Minibinder mutations at the Desulfatibacillum Hpt protein surface

An exposed tryptophan marks one end of the binding site on the Hpt protein from Desulfatibacillum. Lysines flank it, and beyond them lie a helical stretch of small residues and a patch of leucine, valine and isoleucine. All structures and binding effects described here are computed, and none has been measured.

Target sequence: MNLHESFDNKTIEYGSDLAWSKARPVMAEQASLVFDKQKFFAQVLGDMNLAKKVLKIFMDEAPVLMRGLEKAVNNGALESCQAIAHKIAGTAGSISALSLWSAAKQMEKAVLEEENVNLRLMKDEVLMQFDLFKRVIGWWGILEE

Starting binder, 63 residues: DDDEEELEFLRDALEYFEDLADRIAAEIAASGAGSGETRELRRILRILRLIAARIRRQIRALQ

Backbone model:
């Protein structure tokens, strides 16, 4: 989504909270499981500029982490899989990306505890949750300010 | 249970913010004291440390 275009839409309409509240109840409920806006804003002390900076850092770093995870899984590099999943969990935690955090945490634990872990399946779940998070963030328009 | 999951979440988030603060501090040190370009980095660093302190309090409240 182009930030300029999103900003223009926001200035004409009520803020992103109102746009969020117009979503169908099922979508709104599912979106908060992906990204907990209230938890995130409390965590950054209500500072909108900081919220945008932290989220921007995540959006810049997460694709690199996802590519690294794919490579580690393809190579069967268990130590790298664990380390990258741990890092994904940390960055997802910083922005209250709850479902992504959960997927990354489950992968991290499975690698540490496993005999028959399906690394490819767990990586696919992490990547899907990242894609869902990107869609939710775009829908909520938080980066438009 | 819910408290244990929340503790895991808070610890993961704390580690991230502490690591980010360390990276910002290292960038400030590399730029030299008093540089105008480090003023924003110092502001960010101060806020990151406040966030970490808040998360530590939340962790203590759940233990």

The binder's first helix runs past target Trp101 and across Gly90, Gly93 and Ser94. Its second helix lies over the target region from Ala42 to Lys53, which includes a loop. Mutations always refer to the binder, and each variant is made from the best design so far.

1. p.Glu8Asp/p.Asp12Gly changes two first-helix residues that touch target Trp101. Glu8 also forms a salt bridge with target Lys109, and Asp12 with Lys105. Introduced into this binder, the pair is a predicted setback for binding and is not kept. Asp8 switches to Lys105, while Gly12 only grazes target Gly90. Losing Asp12's hydrogen bond to Trp101 may matter, but the two effects cannot be separated here.

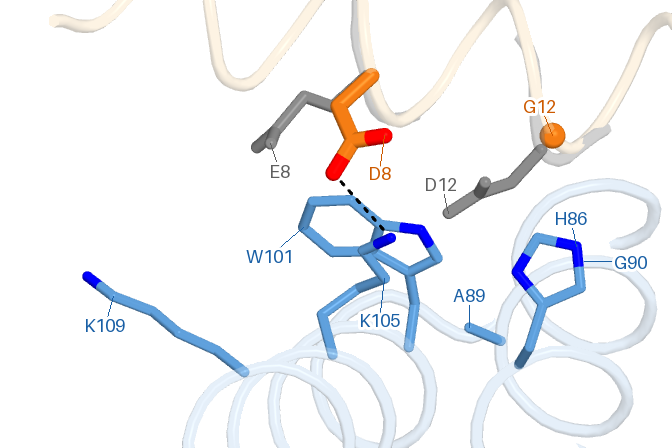
p.Glu8Asp/p.Asp12Gly, with old side chains in gray, new ones in orange, and target residues including Trp101, Lys105 and Lys109 in blue. In every panel, a dashed line is a polar contact in that particular model; the description keeps to bonds found in a majority of the models.

2. p.Ile47His/p.Ile51Thr alters the second helix, where both isoleucines rest on target Leu50 and Ile51 also meets Val44 and Leu45. Versus the best design so far, this variant is predicted to be the weaker binder and is dropped. His47 hydrogen-bonds to target Asp47, and Thr51 to the backbone of target Gln43. These polar contacts probably fail to repay the lost hydrophobic packing.

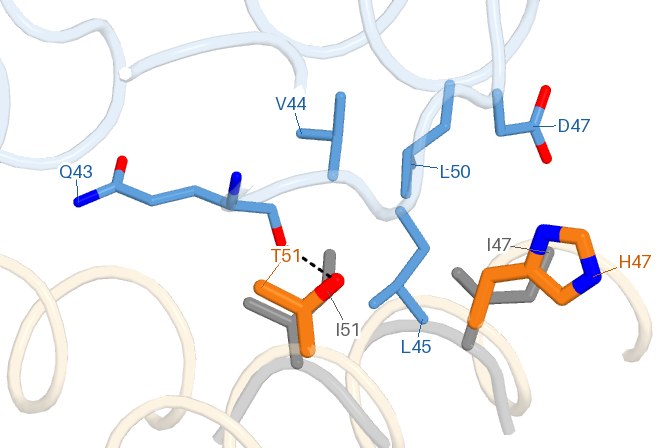
p.Ile47His/p.Ile51Thr beside target Gln43, Val44, Leu45, Asp47 and Leu50.

3. p.Ile51Asp puts a carboxylate where the second helix meets target Val44, Leu45 and Leu50. The mutation is expected to leave the binder far less able to bind, so Ile51 stays. No reliable bound arrangement emerges. Burying a charge among nonpolar side chains, which cannot replace the water around it, is the likely cost.

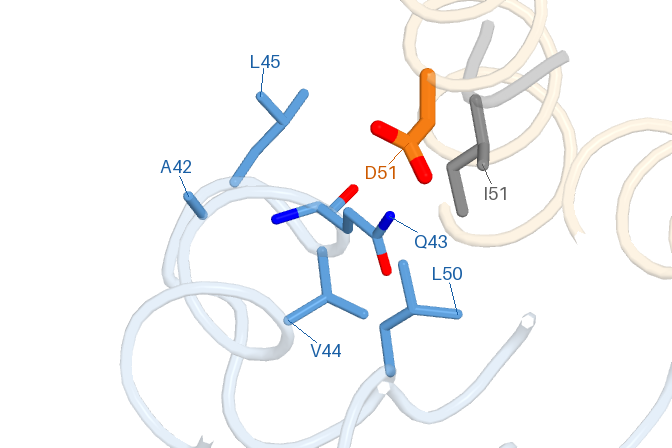
p.Ile51Asp with target Val44, Leu45 and Leu50.

4. p.Glu8Val replaces the glutamate that lies against target Trp101 and pairs with Lys109. With it in place, the binder is modelled to bind about the same, and Glu8 is retained. Val8 sits against target Trp101 and Lys105, and binder Arg43 gains a salt bridge to target Asp47. The Lys109 bridge appears dispensable, as exposed salt bridges often are.

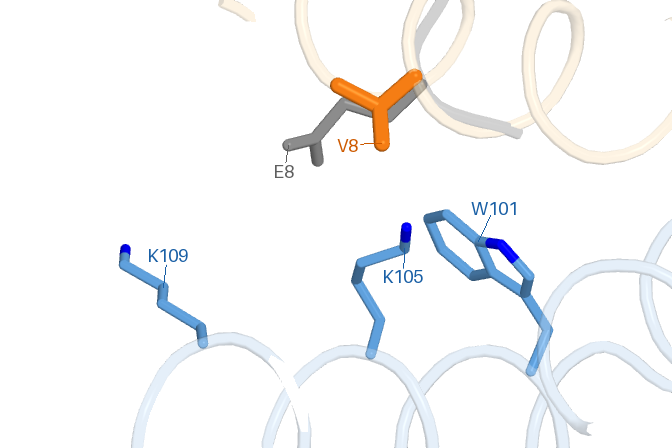
p.Glu8Val with target Trp101, Lys105 and Lys109.

5. p.Ile47Met changes a second-helix residue whose only partner is target Leu50. The mutation is a predicted improvement for binding and is carried forward. Met47 keeps that contact and also reaches Leu45 and Asp47 in the target loop. A longer, unbranched hydrophobic side chain probably follows this surface more closely.

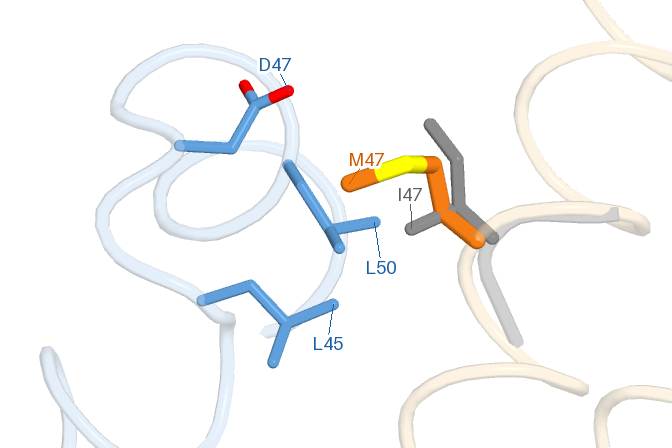
p.Ile47Met with target Leu45, Asp47 and Leu50.

6. p.Arg54Met affects a second-helix arginine in only glancing contact with target Ala42, Gln43 and Leu45. Versus the best design so far, the variant is predicted to be an equally good binder, and it is not adopted. Met54 just brushes Leu45. Neither side chain seems engaged enough for the exchange to matter.

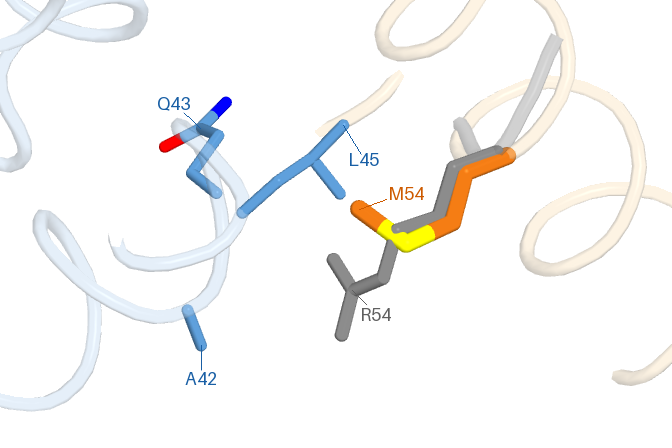
p.Arg54Met with target Ala42, Gln43 and Leu45.

7. p.Phe9Glu replaces a first-helix ring nestled among target Lys39, Gly93, Leu98 and Trp101. It is expected to leave the binder less able to bind and is set aside. Glu9 touches only Trp101. Binder Glu5 and Glu8 lose their contact with that tryptophan, and Glu6 loses its salt bridge to target Lys39. The phenyl ring probably both fills this spot and positions its neighbours.

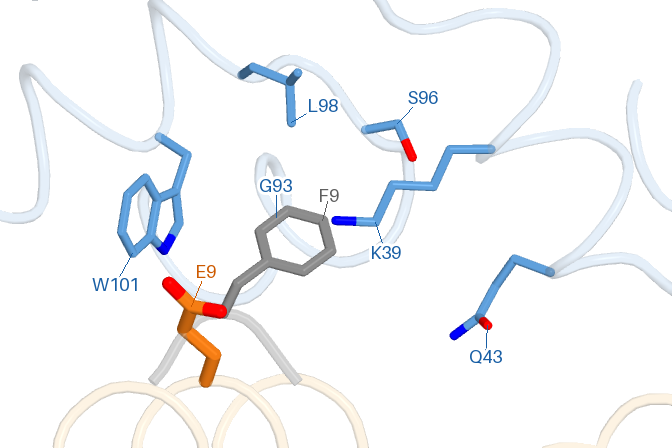
p.Phe9Glu with target Lys39, Gly93, Leu98 and Trp101.

8. p.Tyr16Asp changes the first-helix tyrosine that covers target Gly90, Thr91 and Ser94 and hydrogen-bonds to Glu61. With aspartate in place, predicted binding is far worse, and Tyr16 stays. The binder cannot be placed on the target with confidence. These small target residues plausibly offer a flat bed for a ring, which a short, charged side chain cannot cover.

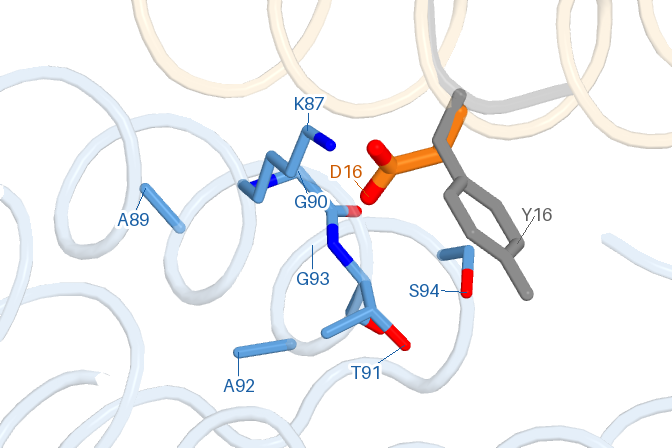
p.Tyr16Asp, overlaid on the earlier design's pose, with target Gly90, Thr91 and Ser94.

9. p.Phe9Ala/p.Tyr16Met replaces both rings, one beside target Trp101 and the other over Gly90, Thr91 and Ser94. The combination is a large predicted setback and is discarded. Ala9 makes no lasting contact, and binder Glu5, Glu6 and Glu8 again lose contacts with target Trp101 or Lys39. Met16 meets target Thr91, Ser94 and Ile95. Reduced aromatic packing is a likely cause, though each mutation's share is unknown.

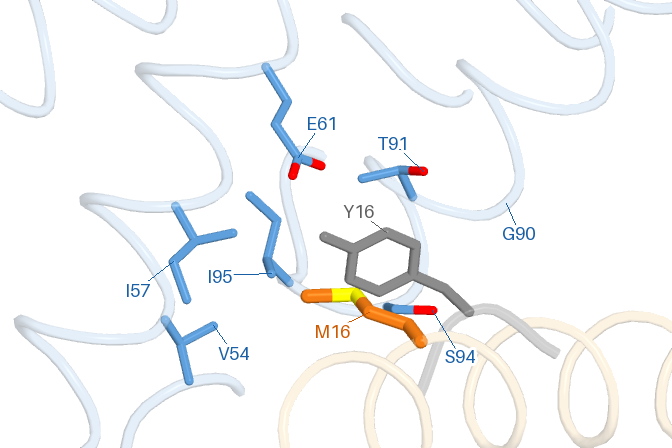
p.Tyr16Met with target Gly90, Thr91, Ser94 and Ile95.

10. p.Leu20Tyr enlarges a first-helix residue that leans on target Ile57. Versus the best design so far, this variant is computed to be the stronger binder and takes its place. Tyr20 spans target Val54 and Ile57, so the ring probably covers more of the hydrophobic patch. Nearby, binder Leu48 takes over from Met47 at target Leu50, and binder Arg23 loses its salt bridge to target Glu61.

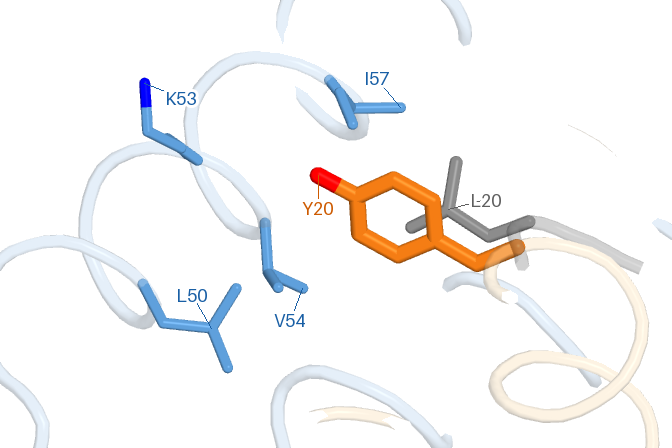
p.Leu20Tyr with target Leu50, Lys53, Val54 and Ile57.

11. p.Tyr16Arg puts a long, positive side chain in place of the ring over target Gly90, Thr91 and Ser94. The binder is expected to be far less able to bind, and the mutation is not kept. Arg16 touches the same residues and adds a salt bridge to target Glu61, so the contacts do not explain the result. Partly burying a charge may cost more than the bridge returns.

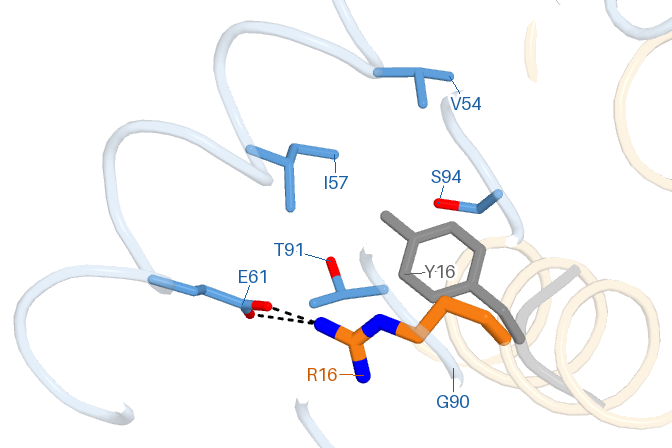
p.Tyr16Arg with target Glu61, Gly90, Thr91 and Ser94.

12. p.Leu10Thr/p.Ile51Gly changes both helices: Leu10 skims target Gln43, and Ile51 presses on target Val44 and Leu45. With both mutations in place, modelled binding is far worse, and neither is kept. Thr10 has no stable partner, and Gly51 scarcely reaches Gln43 and Leu45. A gap at position 51 is the likelier cause, perhaps with glycine loosening the helix, but this variant does not isolate it.

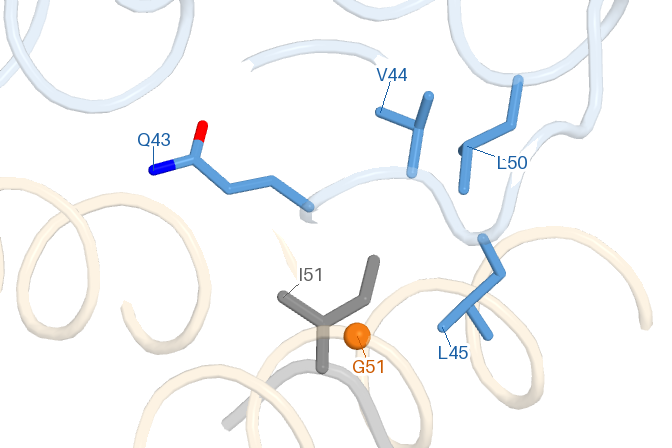
p.Ile51Gly with target Gln43, Val44, Leu45 and Leu50.

13. p.Asp12Gly, now alone, removes the side chain that touches target Ala89, hydrogen-bonds to Trp101 and pairs with Lys105. Introduced into this binder, it is a large predicted setback, so Asp12 stays. No dependable bound structure results. The carboxylate probably anchors the first helix through the indole NH and the lysine, although glycine may also destabilize that helix.

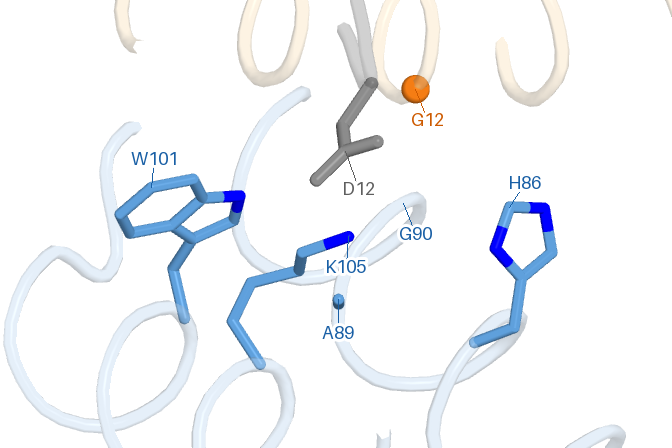
p.Asp12Gly with target Ala89, Trp101 and Lys105.

14. p.Phe17Leu/p.Tyr20Glu replaces two first-helix rings, Phe17 against target Gln43 and Ser94, and Tyr20 against target Val54 and Ile57. Versus the best design so far, the variant is predicted to be a far weaker binder and is dropped. Its placement on the target is uncertain. Less bulk at position 17 and a charge facing the hydrophobic patch could both contribute.

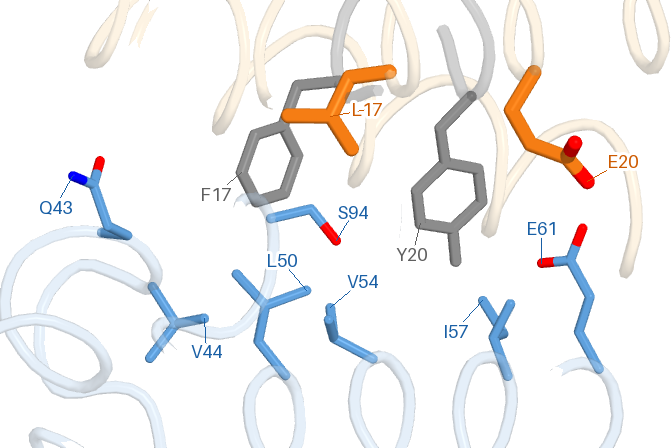
p.Phe17Leu/p.Tyr20Glu with target Gln43, Val54, Ile57 and Ser94.

15. p.Tyr20Thr/p.Arg43Lys changes the ring on target Val54 and Ile57, along with a second-helix arginine paired with target Asp47. The binder is expected to be far less able to bind, and both mutations are left behind. Thr20 only grazes Ile57, Lys43 holds no consistent contact, and binder Met47 and Leu48 lose target Leu45 and Leu50, respectively. The lost packing, the lost salt bridge or both may be responsible.

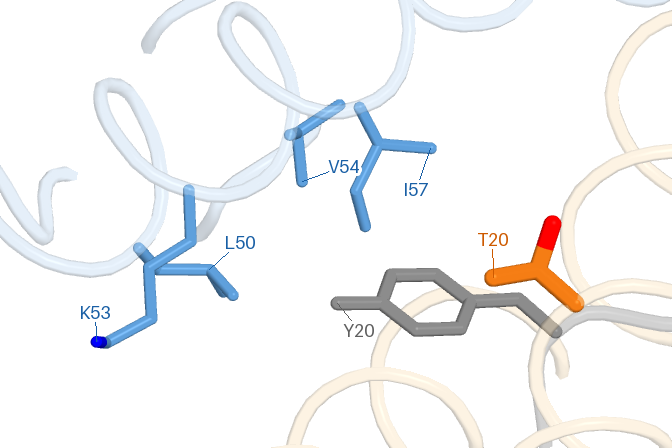
p.Tyr20Thr with target Leu50, Lys53, Val54 and Ile57.

16. p.Glu8Asp/p.Ile51Val trims a carbon from Glu8, beside target Trp101 and Lys109, and from Ile51, on target Val44 and Leu45. With both in place, the binder is predicted to bind better, and both are kept. Asp8 preserves the glutamate's contacts, while Val51 keeps Val44 and Leu45 and adds target Gln43. Binder Phe17 now reaches Val44, and binder Arg54 settles on Leu45. The smaller side chains may let the helices sit closer, but neither mutation can be credited alone.

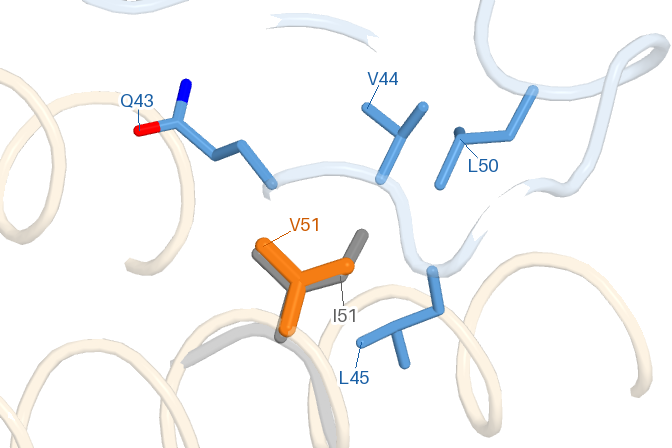
p.Ile51Val with target Gln43, Val44, Leu45 and Leu50.

The best design overall is variant 16, which carries p.Glu8Asp/p.Leu20Tyr/p.Ile47Met/p.Ile51Val. It is predicted to bind far better than the starting binder, and its interface is modelled with confidence.

Final binder: DDDEEELDFLRDALEYFEDYADRIAAEIAASGAGSGETRELRRILRMLRLVAARIRRQIRALQ

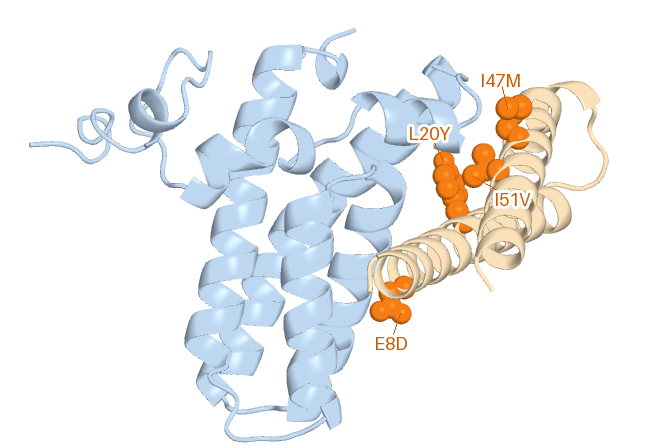
The final complex, with the target in pale blue, the binder in pale orange, and side chains that differ from the start as orange spheres.

Against this target, the predictions favor a first helix with an aromatic face: Phe9 beside target Trp101 and Leu98, Tyr16 over target Gly90, Thr91 and Ser94, and Tyr20 on target Ile57. Binder Phe17 belongs to the same face, though it is never mutated alone. They also favor Asp12 as a polar partner for target Trp101 and Lys105. On the second helix they favor nonpolar side chains around the target's Leu45 loop, with a flexible methionine at position 47 and a compact branched residue, valine or isoleucine, at 51.

Binder positions 8 and 54 appear tolerant of the substitutions tried. The predictions disfavor an acidic residue at 9 or 51, either charge at 16, and glycine at 12, as well as the combinations that remove the ring at 20 or the hydrophobic side chain at 51. In these models, new hydrogen bonds or salt bridges do not make up for giving up a well-placed ring or hydrophobic side chain.